Substitutions in a minibinder against a RelE/ParE family toxin

The target was a type II toxin-antitoxin system RelE/ParE family toxin from the DPANN group.

Target sequence: MPYKVFFTHTFEKKLAKSEKSFQIRVDKILDRLMENPFTGKPLDVPWFREKKLGKQRIYFLVYEELKSVYLVNLSEKKDQQAIINSIRLLLDIYKKEIKELLKKKI

Starting binder sequence: STQELKNFGETLAQEVVDRMKKEGSFDLMDAAMLLQPLIKKAVKEYGFTKDEAKLIFKFAIGFVYEAKKALEEEEEENQ

Structure prediction before any mutation:
Amino acid sequence: MPYKVFFTHTFEKKLAKSEKSFQIRVDKILDRLMENPFTGKPLDVPWFREKKLGKQRIYFLVYEELKSVYLVNLSEKKDQQAIINSIRLLLDIYKKEIKELLKKKI
Amino acid sequence: STQELKNFGETLAQEVVDRMKKEGSFDLMDAAMLLQPLIKKAVKEYGFTKDEAKLIFKFAIGFVYEAKKALEEEEEENQ
């Protein structure tokens, strides 16, 4: 019953450049996301969410019908609005990506 | 016409893909950030409506997505 957690290239690239302490915080939250991804705050709809981790925010999409969570970006608060707007423009593409990733995990 | 908007979207997408190839980054978020000012410029120069600009973005980002998938498949074959 746990959710599968996937990461966009954007998220992975930003995480790799982040401080080790933030990387550890992200790693610790993965178990929570797998068990119940409706954590943090909803942004527009219940399935588009953010979670504050120190000074950073992670942004993720919950596909309940696919039992999947897609971590799509992270940022500090100052960049939040631009990132949220860009994620809204990419929602259809992210869903296509997650479906492709699920097909590869036979 | 819708075909004219699709053709314009493809032109903008090709410019973005070329920049992504040069920079070595195939990140869809970066593509979206590059497209927005290009579309704003086109609206000002060619008088596209707000709805037409949305369609141009839709066509352009779809084109970038397919180009990104094709380049990723090439990298997998070469590794």

All structures and binding outcomes described here were predicted by computer, not measured.

Y65F on the binder sent predicted binding far above that of the starting design, which the model could not place reliably on the target. Phe65, in the binder's third helix, lay against target Ile93, Lys96, Glu97 and Glu100. Losing the tyrosine hydroxyl probably let the ring settle among the nonpolar parts of these side chains. This variant became the working design.

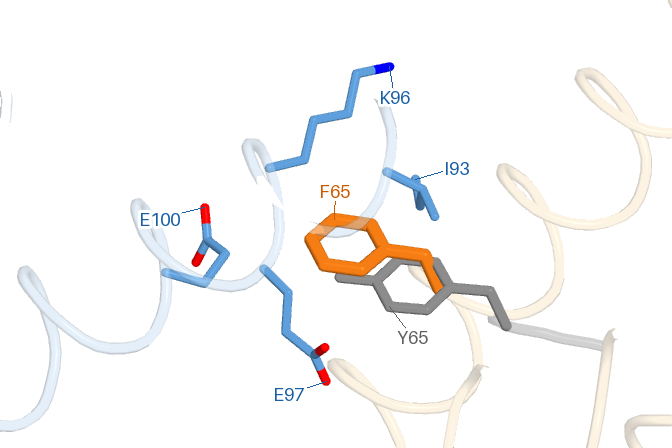
Y65F, with the old side chain in gray, the new one in orange, and target Ile93, Lys96, Glu97 and Glu100 in blue. These views use one predicted model apiece and draw its polar contacts as dashes; only those that persist from model to model count as bonds in the text.

With S25L and M29V, the binder appeared in the model to bind far less tightly, and both were discarded. Its loop residue Ser25 had only grazed target His9 and Lys13, whereas Met29, in the second helix, had rested on target Ser86 and Leu90. No clear binding position remained. A short, branched valine may lack methionine's reach, though either substitution could have been responsible.

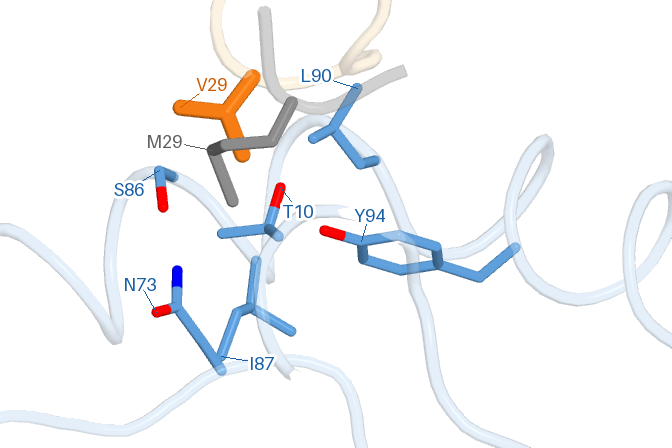
M29V with target Thr10, Asn73, Ser86, Ile87, Leu90 and Tyr94.

Given S25N, I61G and F65T, the binder was expected to bind far worse, so the working design stood. Binder Ile61 had touched target Leu90, one helical turn from the Phe65 ring. Glycine and threonine removed much of this nonpolar surface, and glycine also tends to weaken helices. Either effect could explain why the variant had no dependable placement.

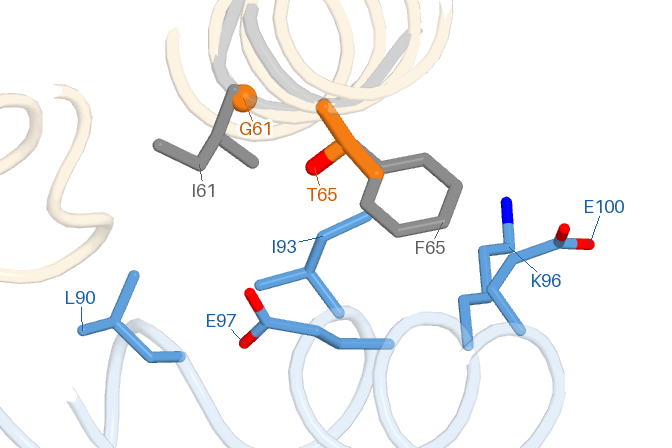
F65T and I61G, laid onto the earlier design's pose, with target Leu90, Ile93, Lys96, Glu97 and Glu100.

The predicted affinity of the M29F, F57V and K58R variant came out far behind the working design, and it was dropped. Besides Met29, it replaced binder Phe57, which had covered target Leu89 and Leu90, and binder Lys58, which had formed a salt bridge with target Asp92. Arginine kept the charge, so the reshaped hydrophobic residues seemed likelier causes of the uncertain docking.

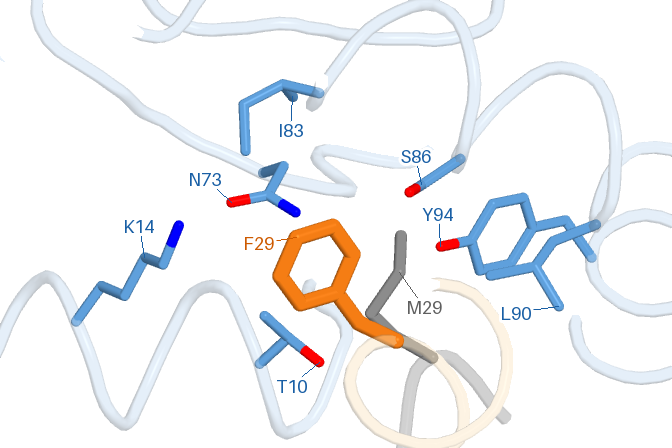
M29F with target Thr10, Lys14, Asn73, Ile83, Ser86, Leu90 and Tyr94.

The S25V and V43A substitutions seemed to do little to predicted binding and were not kept. Binder Val25 leaned on target His9, which serine had only brushed, but this brought no net gain. Position 43, in the binder's second helix, made no lasting contact with the target as either valine or alanine.

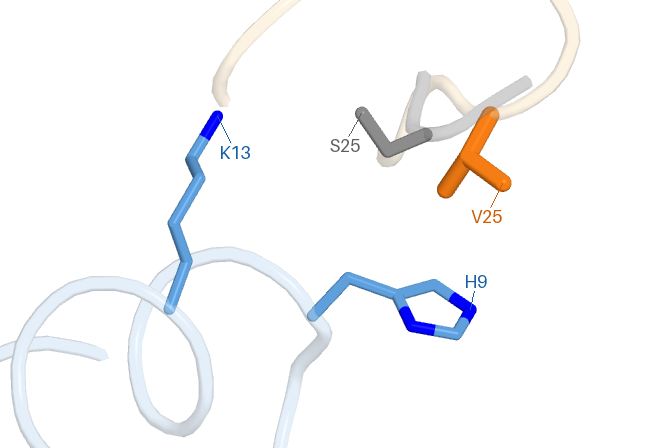
S25V with target His9 and Lys13.

F57P and I61L on the binder took predicted binding far down, and neither was retained. Both original side chains had met target Leu90, and without them the model found no convincing arrangement. Proline lacks the backbone hydrogen bond donor a helix needs and may have distorted the third helix, but its effect could not be separated from that of the leucine.

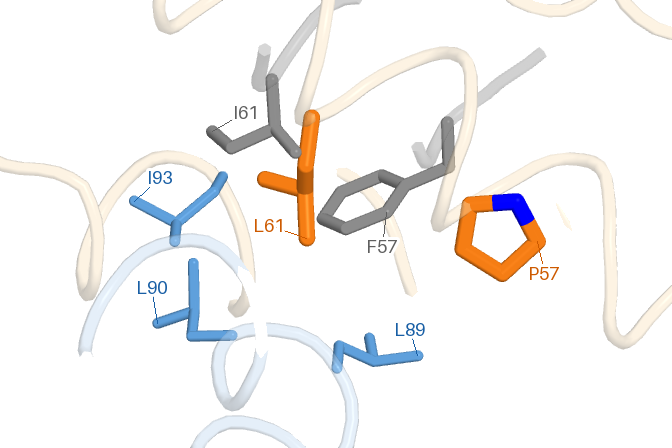
I61L and F57P with target Leu89, Leu90 and Ile93.

With D27E and F65H, the binder appeared to bind far less tightly in the prediction, and the pair was set aside. Binder loop residue Asp27 had nestled against target His9 and Thr10, hydrogen bonding to their backbone and to the Thr10 side chain. The longer glutamate may have overshot these partners, while histidine made the ring at 65 more polar. The variant could not be positioned with confidence.

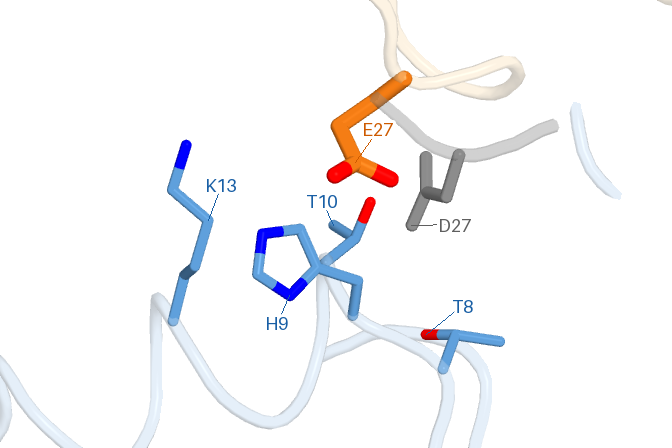
D27E with target Thr8, His9, Thr10 and Lys13.

Given I61L alone, the binder was predicted to bind far worse, and isoleucine stayed. The contact with target Leu90 gave way to an unresolved binding position. Leucine and isoleucine are about equally large and hydrophobic but branch at different carbons, so this site probably depended on exact shape. This substitution was also enough to account for the earlier loss alongside F57P.

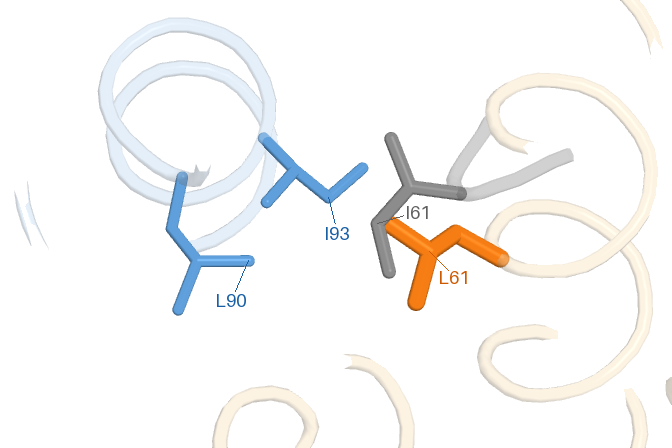
I61L with target Leu90 and Ile93.

The computed affinity of the F57V, E72W and E76D variant came out behind, and it was not adopted. In the binder's third helix, Val57 lost the hold phenylalanine had on target Leu89 and Leu90. Trp72 traded a salt bridge with target Lys104 for contact with target Glu97, Glu100 and Leu101, while binder position 76 still only skimmed Lys104. The new tryptophan surface apparently did not repay the losses.

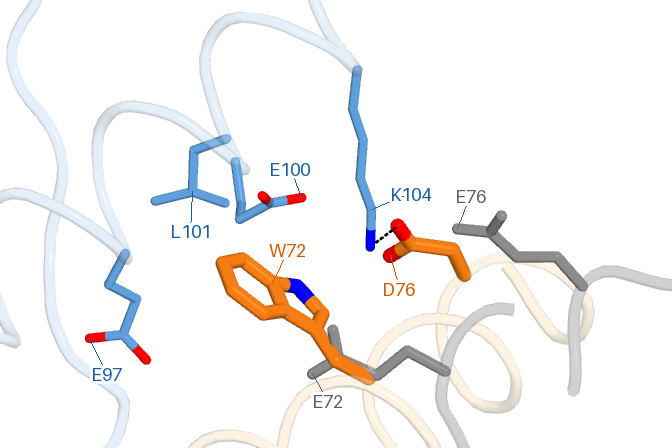
E72W and E76D with target Glu97, Glu100, Leu101 and Lys104.

The L28I and A32S substitutions seemed to help predicted binding, and both entered the working design. In the binder's second helix, Ile28 kept leucine's contacts with target Ile93, Tyr94 and Glu97 and added Leu90, which Ser32 touched just as alanine had. Fuller coverage of Leu90 may have contributed, though neither substitution was tested alone. The gain came despite binder Lys69 moving near the like-charged target Lys103.

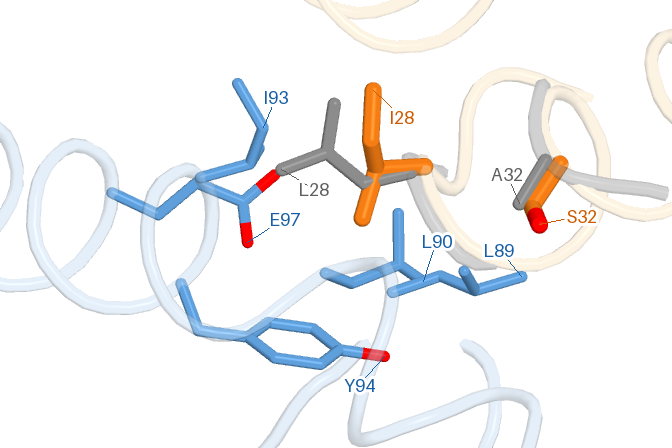
L28I and A32S with target Leu89, Leu90, Ile93, Tyr94 and Glu97.

D27S on the binder brought predicted binding far down, so aspartate remained. Ser27 still touched target His9 and hydrogen bonded to Thr10, but it lost the bonds to their backbone and its close fit against Thr10. Backbone NH groups at the start of a helix are good partners for a carboxylate, and a short, neutral serine was probably a poor stand-in.

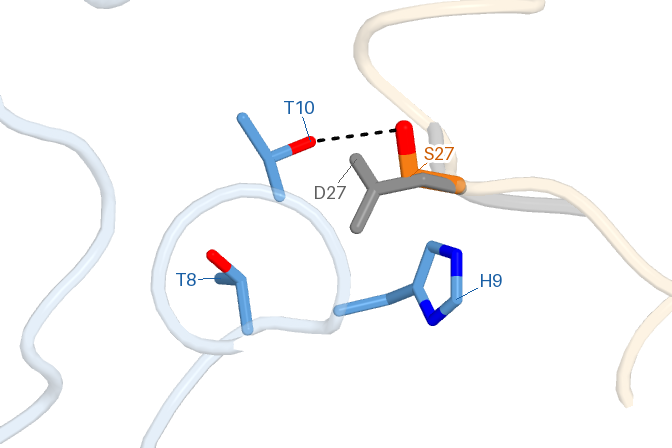
D27S with target Thr8, His9 and Thr10.

With K69P, the binder appeared to bind far less tightly in the model, and the substitution was rejected. Binder Lys69 had lain along target Glu100 and formed a salt bridge with it, whereas proline made no stable contact. Binder Ile28 also lost target Glu97, and binder Glu76 lost a salt bridge with target Lys104. Such scattered losses suggested that proline had disturbed the third helix.

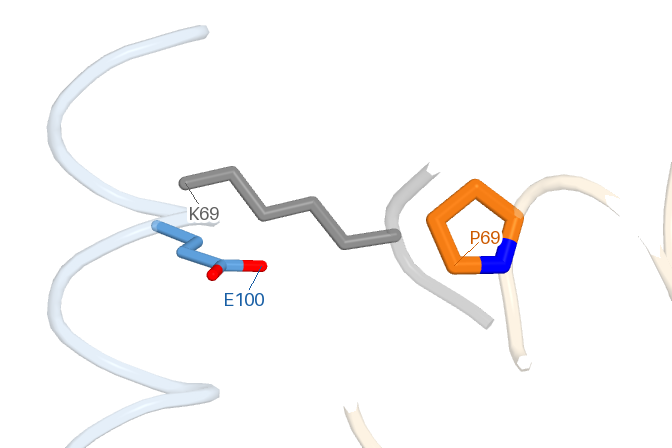
K69P with target Glu100.

Given S25V, I28M and G62E, the binder was expected to bind better, and this became the working design. Its Val25 gained contact with target His9, but Met28 kept only target Ile93 of isoleucine's four partners. Binder Glu62 lightly touched target Ile93, as glycine had, and also Lys96. These contacts did not readily explain the gain, although replacing glycine may have steadied the third helix.

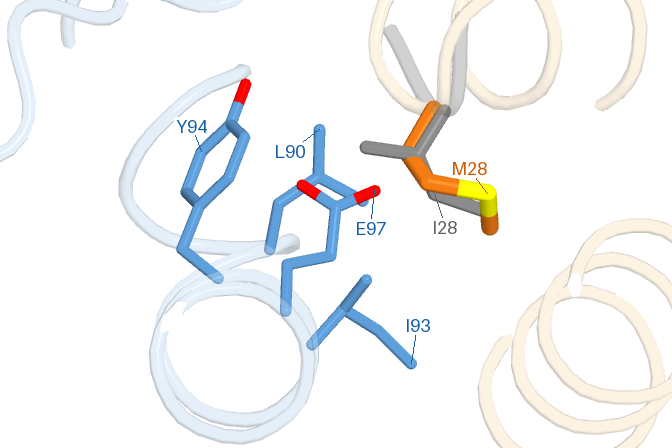
I28M with target Leu90, Ile93, Tyr94 and Glu97.

The predicted affinity of the V25S and D30E variant came out behind, leaving the working design unchanged. Binder Ser25 gave up the contact with target His9. Binder Glu30 formed a salt bridge with target Lys13, where aspartate had only grazed Thr10. An exposed salt bridge often adds little, because water competes for both charges, though which substitution caused the decline was unclear.

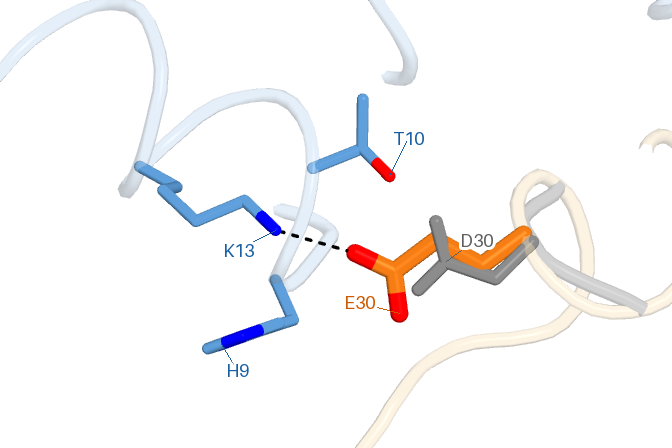
D30E with target His9, Thr10 and Lys13.

The M28Y and K69Y substitutions seemed to make little difference to predicted binding and were not carried forward. Binder Tyr28 spread from target Ile93 onto Leu90, Tyr94 and Glu97. Binder Tyr69 still touched target Glu100 but lost the salt bridge, and both tyrosines hydrogen bonded to Glu97. Elsewhere, binder Asp30 and Glu62 paired with target Lys13 and Lys96, Phe57 gained target Leu90, and Phe65 lost Glu97. The richer interface brought no net advantage.

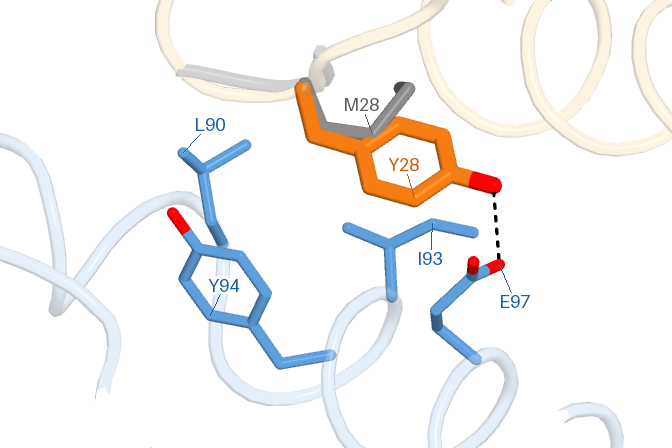
M28Y with target Leu90, Ile93, Tyr94 and Glu97.

M28I, D30E and F65H on the binder moved predicted binding down, and none was kept. Binder Ile28 added target Leu90 and Tyr94, and Glu30 again paired with target Lys13. Binder His65 held target Ile93 and Lys96 but exchanged contact with Glu97 for a hydrogen bond to Glu100. A more polar ring beside Ile93 was a plausible cost, although the other substitutions could have shared in it.

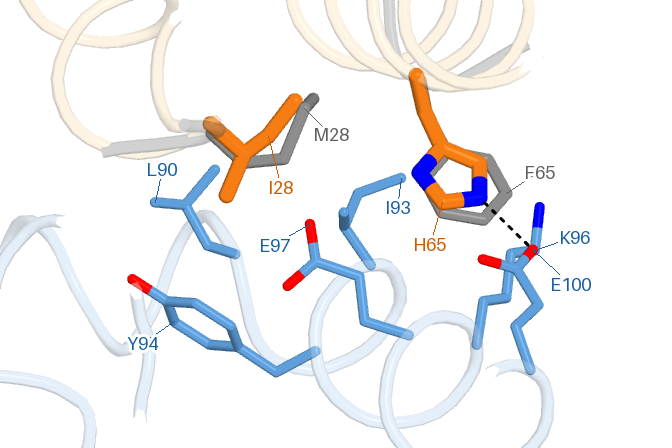
F65H and M28I with target Leu90, Ile93, Tyr94, Lys96, Glu97 and Glu100.

The best design overall carried S25V, L28M, A32S, G62E and Y65F. It was predicted to bind far better than the starting design, with a confidently modelled interface.

Final binder sequence: STQELKNFGETLAQEVVDRMKKEGVFDMMDASMLLQPLIKKAVKEYGFTKDEAKLIFKFAIEFVFEAKKALEEEEEENQ

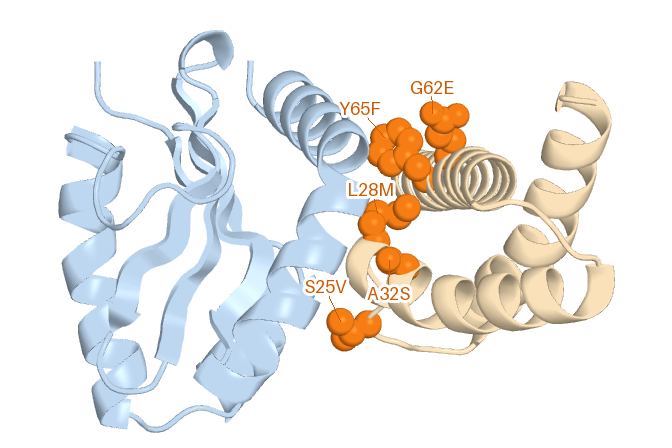
The final complex, with the target in pale blue, the binder in pale orange, and side chains that differ from the start as orange spheres.

The predictions favored nonpolar coverage of the target helix bearing Leu89, Leu90 and Ile93. On the binder, that meant isoleucine specifically at 61 and phenylalanine at 65, where every variant with a more polar residue fared worse. Met29 and Phe57 also seemed worth keeping, though they were only replaced in combination. Position 28 accepted several large, mostly hydrophobic side chains, while a small Ser32 and Gln36 completed the patch.

Around this core, the predictions favored binder Asp27 against the backbone of target His9 and Thr10, with Val25 as a less certain contributor. Binder Lys69 and Glu76 complemented target Glu100 and Lys104, although a variant with tyrosine at 69 came out even. The modelled results argued against proline in the third helix, shrinking the hydrophobic anchors, and assuming that a similar side chain would fit or that extra contacts would tighten binding.